User: The target is a ribosomal protein S18 acetylase RimI-like enzyme from Actinomycetes.

Target sequence: MDLDLRLAGADDWEAFRALRLRALVDSPDAFGATLAEARSQPESVWRERVDGSAGPVVLARLGGVPVGMGGLYVPEGGDRSMVWGMWVAPEARGRGVADAIVRRLVTESERFGRPVELHVTDGNDGARRLYERNGFVDTGQRERVRAGSALMMGTLRLRD

Starting binder sequence: MSLKAEKEVKEIIKKSKEVEKLFEIHKEDAEKSMKLFKKQAKLNKKLARVRERTKREGKDDEDVKEYFDRVQKFLVEIFMKIGHKLFPPG

This is the structural model for those sequences.
Amino acid sequence: MDLDLRLAGADDWEAFRALRLRALVDSPDAFGATLAEARSQPESVWRERVDGSAGPVVLARLGGVPVGMGGLYVPEGGDRSMVWGMWVAPEARGRGVADAIVRRLVTESERFGRPVELHVTDGNDGARRLYERNGFVDTGQRERVRAGSALMMGTLRLRD
Amino acid sequence: MSLKAEKEVKEIIKKSKEVEKLFEIHKEDAEKSMKLFKKQAKLNKKLARVRERTKREGKDDEDVKEYFDRVQKFLVEIFMKIGHKLFPPG
């Protein structure tokens, strides 16, 4: 079964929405948004989150089936880019899909000429190892996942 | 810095403050948050154009460059706050 990575456009919004909803069901504490919030979003918001206007979004498919995603948020005038929304479906894990997505995002980041950062929730050792083997280094910075949450996350930065 | 550029930057700041106020009111509404995100993106782009024009005209001495840096930082902070809602970490 062939792995296909493509940059998403607005017409990929249904595949994107399906992956995001699965991710929130699978790991409700690992993301900054809740399932209820995601379900209430209109089509127009889903389209605009994935259309590339705020930065590239990579969708991964196996045999035509969406199985993973990750994006790069590149704020206009900002001093860094942020990896967001990384998730790979359980049925596609252990096949290098997450590594392929991260490597594609790192490649896409080069044209923006700024540092690349991301957040990893405490206890998510798999994600931490994934990012570290792909060139990210722990900055030592820590913050709460959400206001009032006991769950913390650390900031990793891509080594240049 | 020309009088025209100065007026444009002041108007951009005023509009960005309005965007921030509206975001704090409406941040649980995803559609309104996305509209504010796009409006702020346009304001950041407009600032960049005014800055580039000031540079091309040779009117960007060190004090003016520092002023643009402060304004840009302010606008980017607003943009990041809204973006964090729409593109949450994870």

Expert: None of these binders has been made or tested, so every structure and binding effect here is a prediction.

User: Will changing A to R at position 41 let the binder engage the target more strongly?

Expert: Yes, it is predicted to bind more strongly. The binder's A41, in its second helix, only grazes the target's E76. Arginine reaches farther, hydrogen bonding to both the side chain and backbone of the target's S53 and resting against E76. A long, positive hydrogen bond donor seems to suit these polar, acidic loops, even though the binder's A30 and F79 each give up a contact. This variant becomes the baseline.

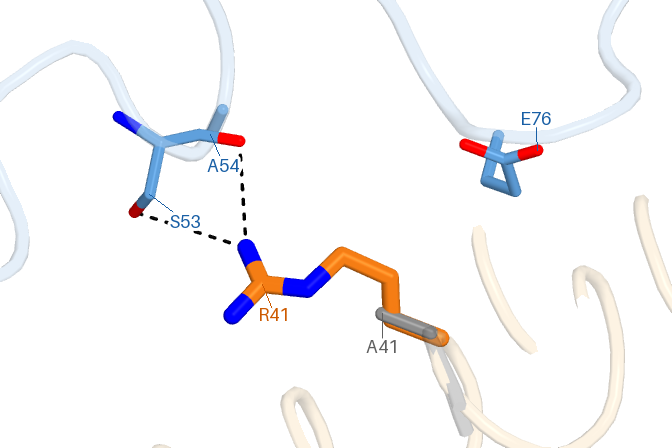
A to R at position 41, with the old side chain in gray, the new one in orange and the target's S53, A54 and E76 in blue. In every panel, a dashed line is a polar contact in that particular model; the text follows the consensus of the predictions, so the two can differ.

User: Evaluate the effect on affinity of changing K to S at position 45.

Expert: Predicted affinity drops sharply. K45, one helical turn from R41, lies against the target's E76. Serine keeps that contact and even adds a hydrogen bond to E76, so the contacts alone don't explain the loss. Lysine's positive charge or length may matter more beside this glutamate than the new bond does. The baseline keeps K45.

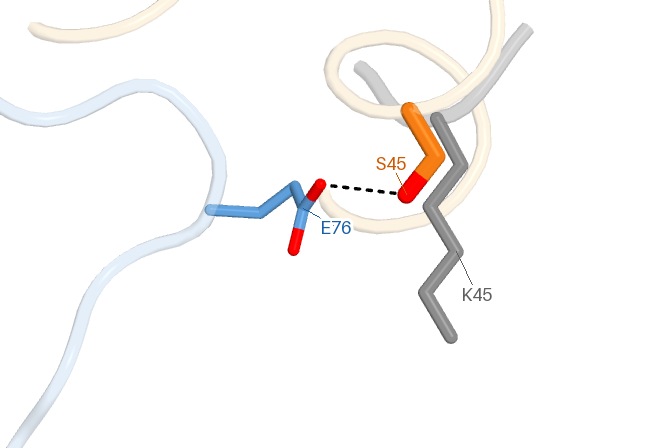
K to S at position 45, shown with the target's E76.

User: Is the binder worse than the baseline after changing F to V at position 87?

Expert: Yes, it is predicted to bind far worse. F87, in the binder's tail loop, nestles among the target's R49, A54, Y73 and W84. With valine, the binder has no reliably predicted placement on the target, so new contacts can't be described. A small branched side chain probably cannot fill the space the ring occupies, which suggests that F87 is an anchor. It stays.

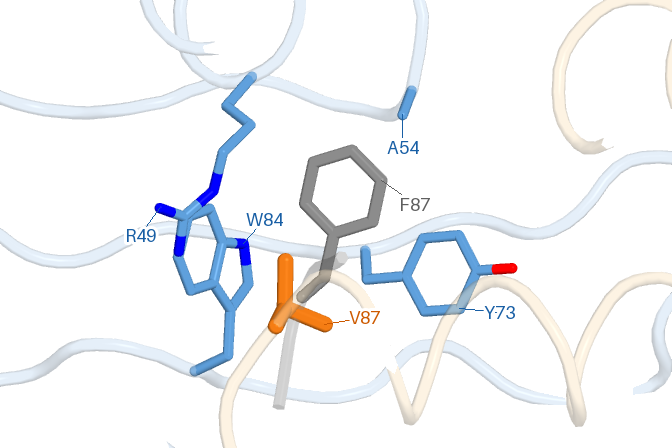
F to V at position 87, with the variant laid onto the baseline's pose beside the target's R49, A54, Y73 and W84.

User: Does the variant with R changed to T at position 41 bind more tightly than the baseline?

Expert: No, less tightly in the prediction. Threonine loses arginine's hydrogen bonds to the target's S53 and, like the original alanine, hardly reaches E76. Being polar is apparently not enough here without arginine's reach or charge. R41 is retained.

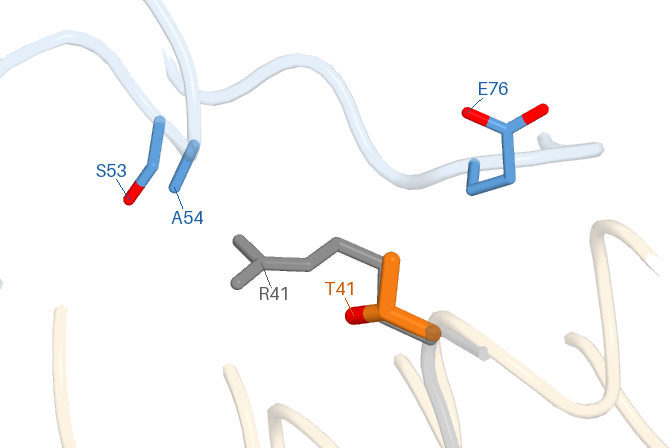
R to T at position 41, shown with the target's S53, A54 and E76.

User: Is changing Q to W at position 72 harmful or helpful?

Expert: Harmful, according to the prediction. Q72, in the binder's third helix, hydrogen bonds to the backbone of the target's G77. Tryptophan leans on G77 without making that bond, and the binder's R41 loses its contact with E76. A glycine offers little surface to a large ring, so this loop is probably better met by a polar partner for its backbone. The baseline keeps Q72.

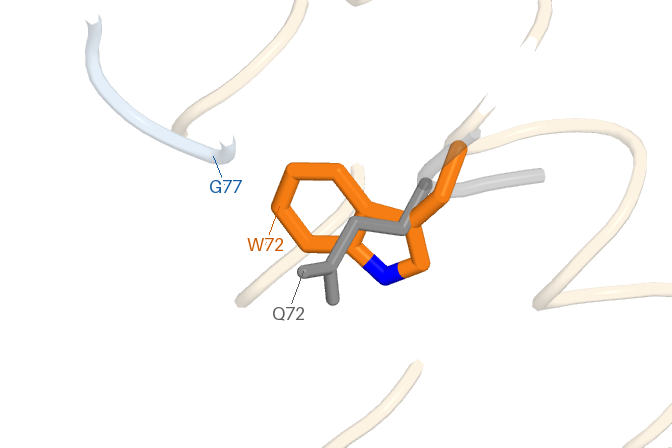
Q to W at position 72, shown with the target's G77.

User: True or false: with E changed to S at position 28, the binder no longer binds as well as the baseline.

Expert: False; it is predicted to bind better. E28, in a binder loop, sits close to the target's E37, and both are negative. Serine makes no lasting contact with the target, so the gain plausibly comes from removing repulsion, though contacts also shift elsewhere, particularly along the binder's tail. The new baseline carries S28 along with R41.

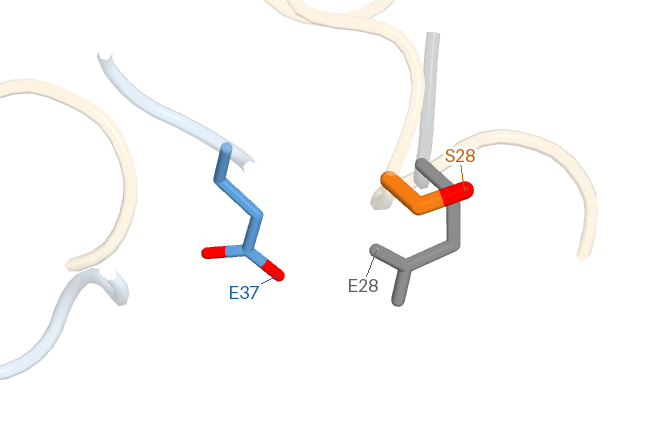
E to S at position 28, shown with the target's E37.

User: Will changing E to K at position 31 let the binder engage the target more strongly?

Expert: No, predicted binding is about as strong. Both side chains, early in the binder's second helix, merely brush the target's P42 and V45. Those residues are uncharged, which may be why reversing the charge matters so little. The baseline keeps E31.

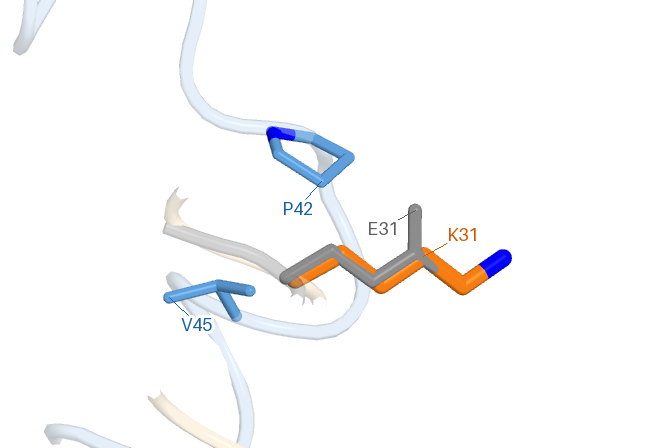
E to K at position 31, shown with the target's P42 and V45.

User: Evaluate the effect on affinity of changing F to E at position 79.

Expert: Predicted affinity increases greatly. F79, in the binder's third helix, rests on the target's P75 and E76, and there is a backbone hydrogen bond with Y73. Glutamate keeps all this and adds hydrogen bonds to Y73 and to the backbone of E76. The binder's R41 also gains a contact with the target's A54 and a hydrogen bond to the backbone of V74, while the binder's K85 loses its salt bridge with the target's E37.

An acid near E76 might look unpromising, but the new bond is to that residue's backbone, and a carboxylate can accept hydrogen bonds that a phenyl ring cannot. E79 joins S28 and R41 in the baseline.

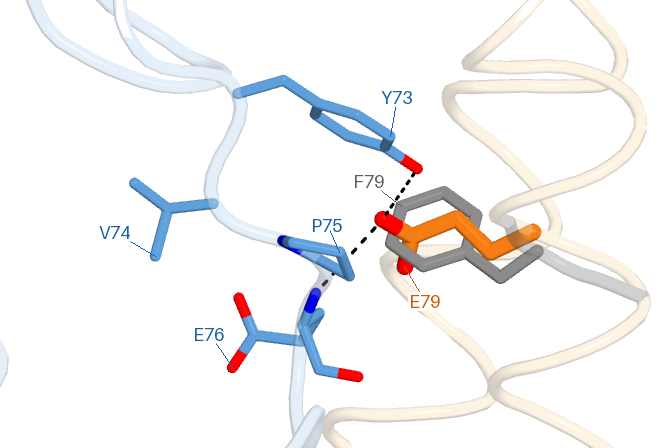
F to E at position 79, shown with the target's Y73, V74, P75 and E76.

User: Is the binder worse than the baseline after changing E to P at position 79?

Expert: Yes, its predicted binding is much worse. Of this position's contacts, only the backbone hydrogen bond with the target's Y73 survives. Glutamate's additional bonds and its packing on P75 and E76 disappear, as do the links from the binder's R41 to the target's A54 and V74. Proline has no polar side chain to offer and may also strain the helix. E79 stays.

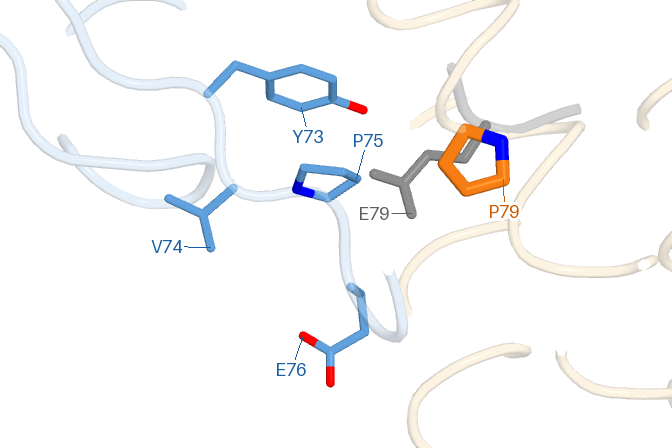
E to P at position 79, shown with the target's Y73, V74, P75 and E76.

User: Does the variant with M changed to V at position 80 bind more tightly than the baseline?

Expert: No, it is expected to bind about as tightly. M80, in the binder's third helix, lies against the target's P75. Valine does the same and also touches the target's M82, to no evident benefit. Either hydrophobic side chain seems adequate for this patch, and the baseline keeps M80.

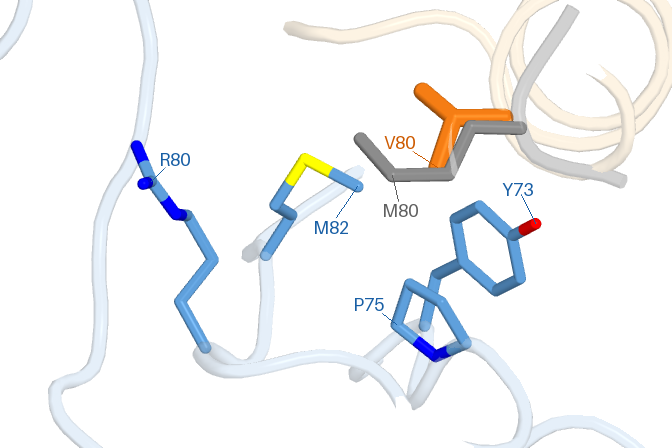
M to V at position 80, shown with the target's Y73, P75, R80 and M82.

User: Is changing P to E at position 88 harmful or helpful?

Expert: Neither, as far as the prediction shows. P88, in the binder's tail, sits against the target's W84. Glutamate instead forms a salt bridge with the target's R20 and lies along G32 and A33, hydrogen bonding to their backbone. Meanwhile, the binder's G90 loses a backbone hydrogen bond with the target's G85. The gains may be offset by these losses and by the cost of drawing a charge out of water. P88 remains.

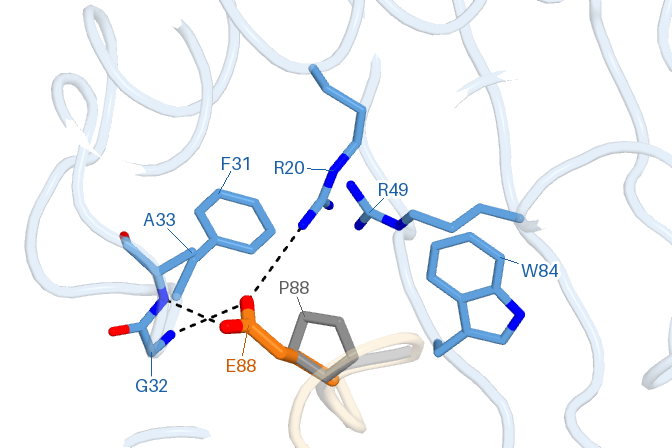
P to E at position 88, shown with the target's R20, F31, G32, A33, R49 and W84.

User: True or false: with E changed to Y at position 79, the binder no longer binds as well as the baseline.

Expert: True, it is predicted to bind far less well. Tyrosine still rests on the target's P75 and E76 but makes none of glutamate's hydrogen bonds. The binder's R41 also loses its salt bridge with E76 and its links to A54 and V74. Since phenylalanine, proline and tyrosine all trail glutamate, the likely advantage is a carboxylate that bonds to the target and perhaps helps position R41. The baseline keeps E79.

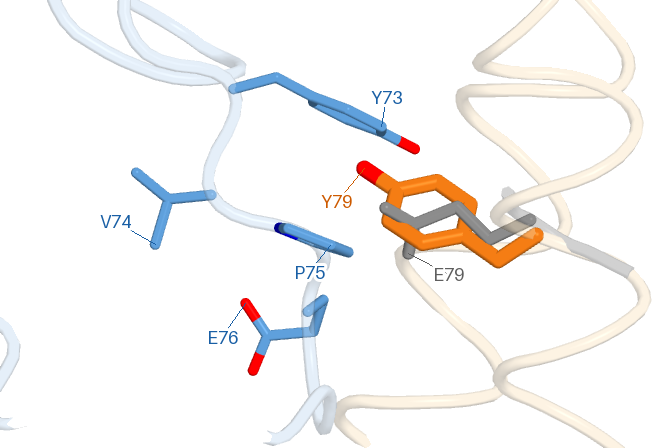
E to Y at position 79, shown with the target's Y73, V74, P75 and E76.

User: Will changing K to L at position 38 let the binder engage the target more strongly?

Expert: No, about as strongly in the prediction. K38, in the binder's second helix, lies against the target's E48 and forms a salt bridge with it. Leucine loses the bridge and scarcely touches E48. The pairing may be worth little because water competes for both charges. K38 stays.

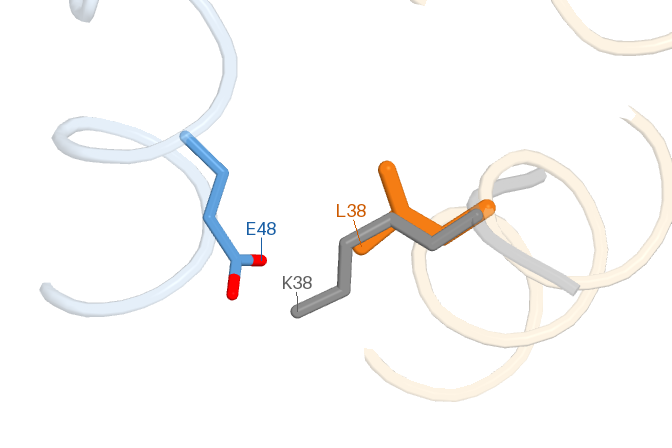
K to L at position 38, shown with the target's E48.

User: Evaluate the effect on affinity of changing K to Q at position 38.

Expert: There is no discernible effect on predicted affinity. Glutamine also gives up the salt bridge and only skims the target's E48 and S53. With both a hydrophobic and a neutral polar replacement tolerated, the bridge looks dispensable. The baseline is unchanged.

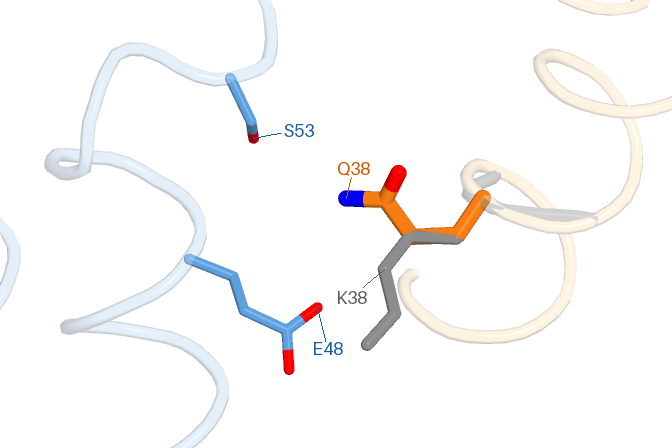
K to Q at position 38, shown with the target's E48 and S53.

User: Is the binder worse than the baseline after changing G to A at position 83?

Expert: No, it is predicted to bind about the same. G83, late in the binder's third helix, is only just in contact with the target's Y73, and alanine's methyl group settles against that residue. However, the binder's H84 loses its contact with Y73, and backbone hydrogen bonds from the binder's E79 to Y73 and from its G90 to the target's V83 disappear. These effects may cancel. G83 is kept.

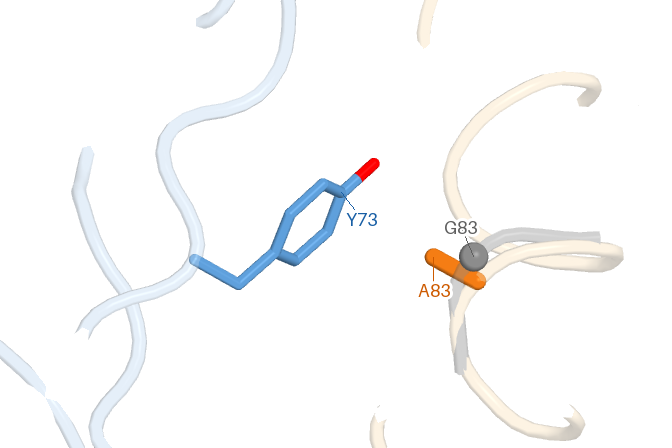
G to A at position 83, shown with the target's Y73.

User: Which design comes out best overall?

Expert: The best combines E to S at position 28, A to R at position 41 and F to E at position 79. It is predicted to bind far better than the starting design, with a confidently modelled interface.

Final binder sequence: MSLKAEKEVKEIIKKSKEVEKLFEIHKSDAEKSMKLFKKQRKLNKKLARVRERTKREGKDDEDVKEYFDRVQKFLVEIEMKIGHKLFPPG

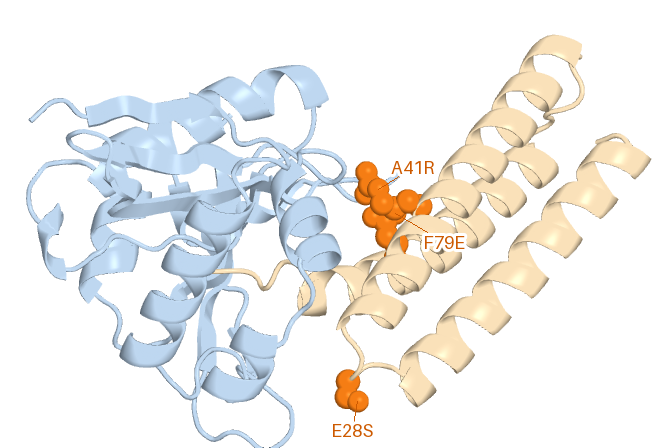
The whole final complex, with the target in pale blue, the binder in pale orange and the side chains that differ from the start as orange spheres.

User: What does this target want from a binder?

Expert: The predictions favor a large aromatic anchor at binder position 87, among the target's R49, A54, Y73 and W84, together with a polar network around the target's stretch from Y73 to G77. That network draws on a long, positive arginine at binder position 41, a lysine at 45 beside the target's E76, a glutamate at 79 to accept hydrogen bonds, and a glutamine at 72 to meet the backbone of G77. Binder position 28 does better with a small neutral residue than with an acid close to the target's E37.

The predictions argue against shortening the side chains at binder positions 41, 45 or 87, placing tryptophan at 72, or using an aromatic residue or proline at 79. Positions 31, 38, 80, 83 and 88 tolerate the changes tried, and there an added contact or a lost salt bridge does little to predicted binding.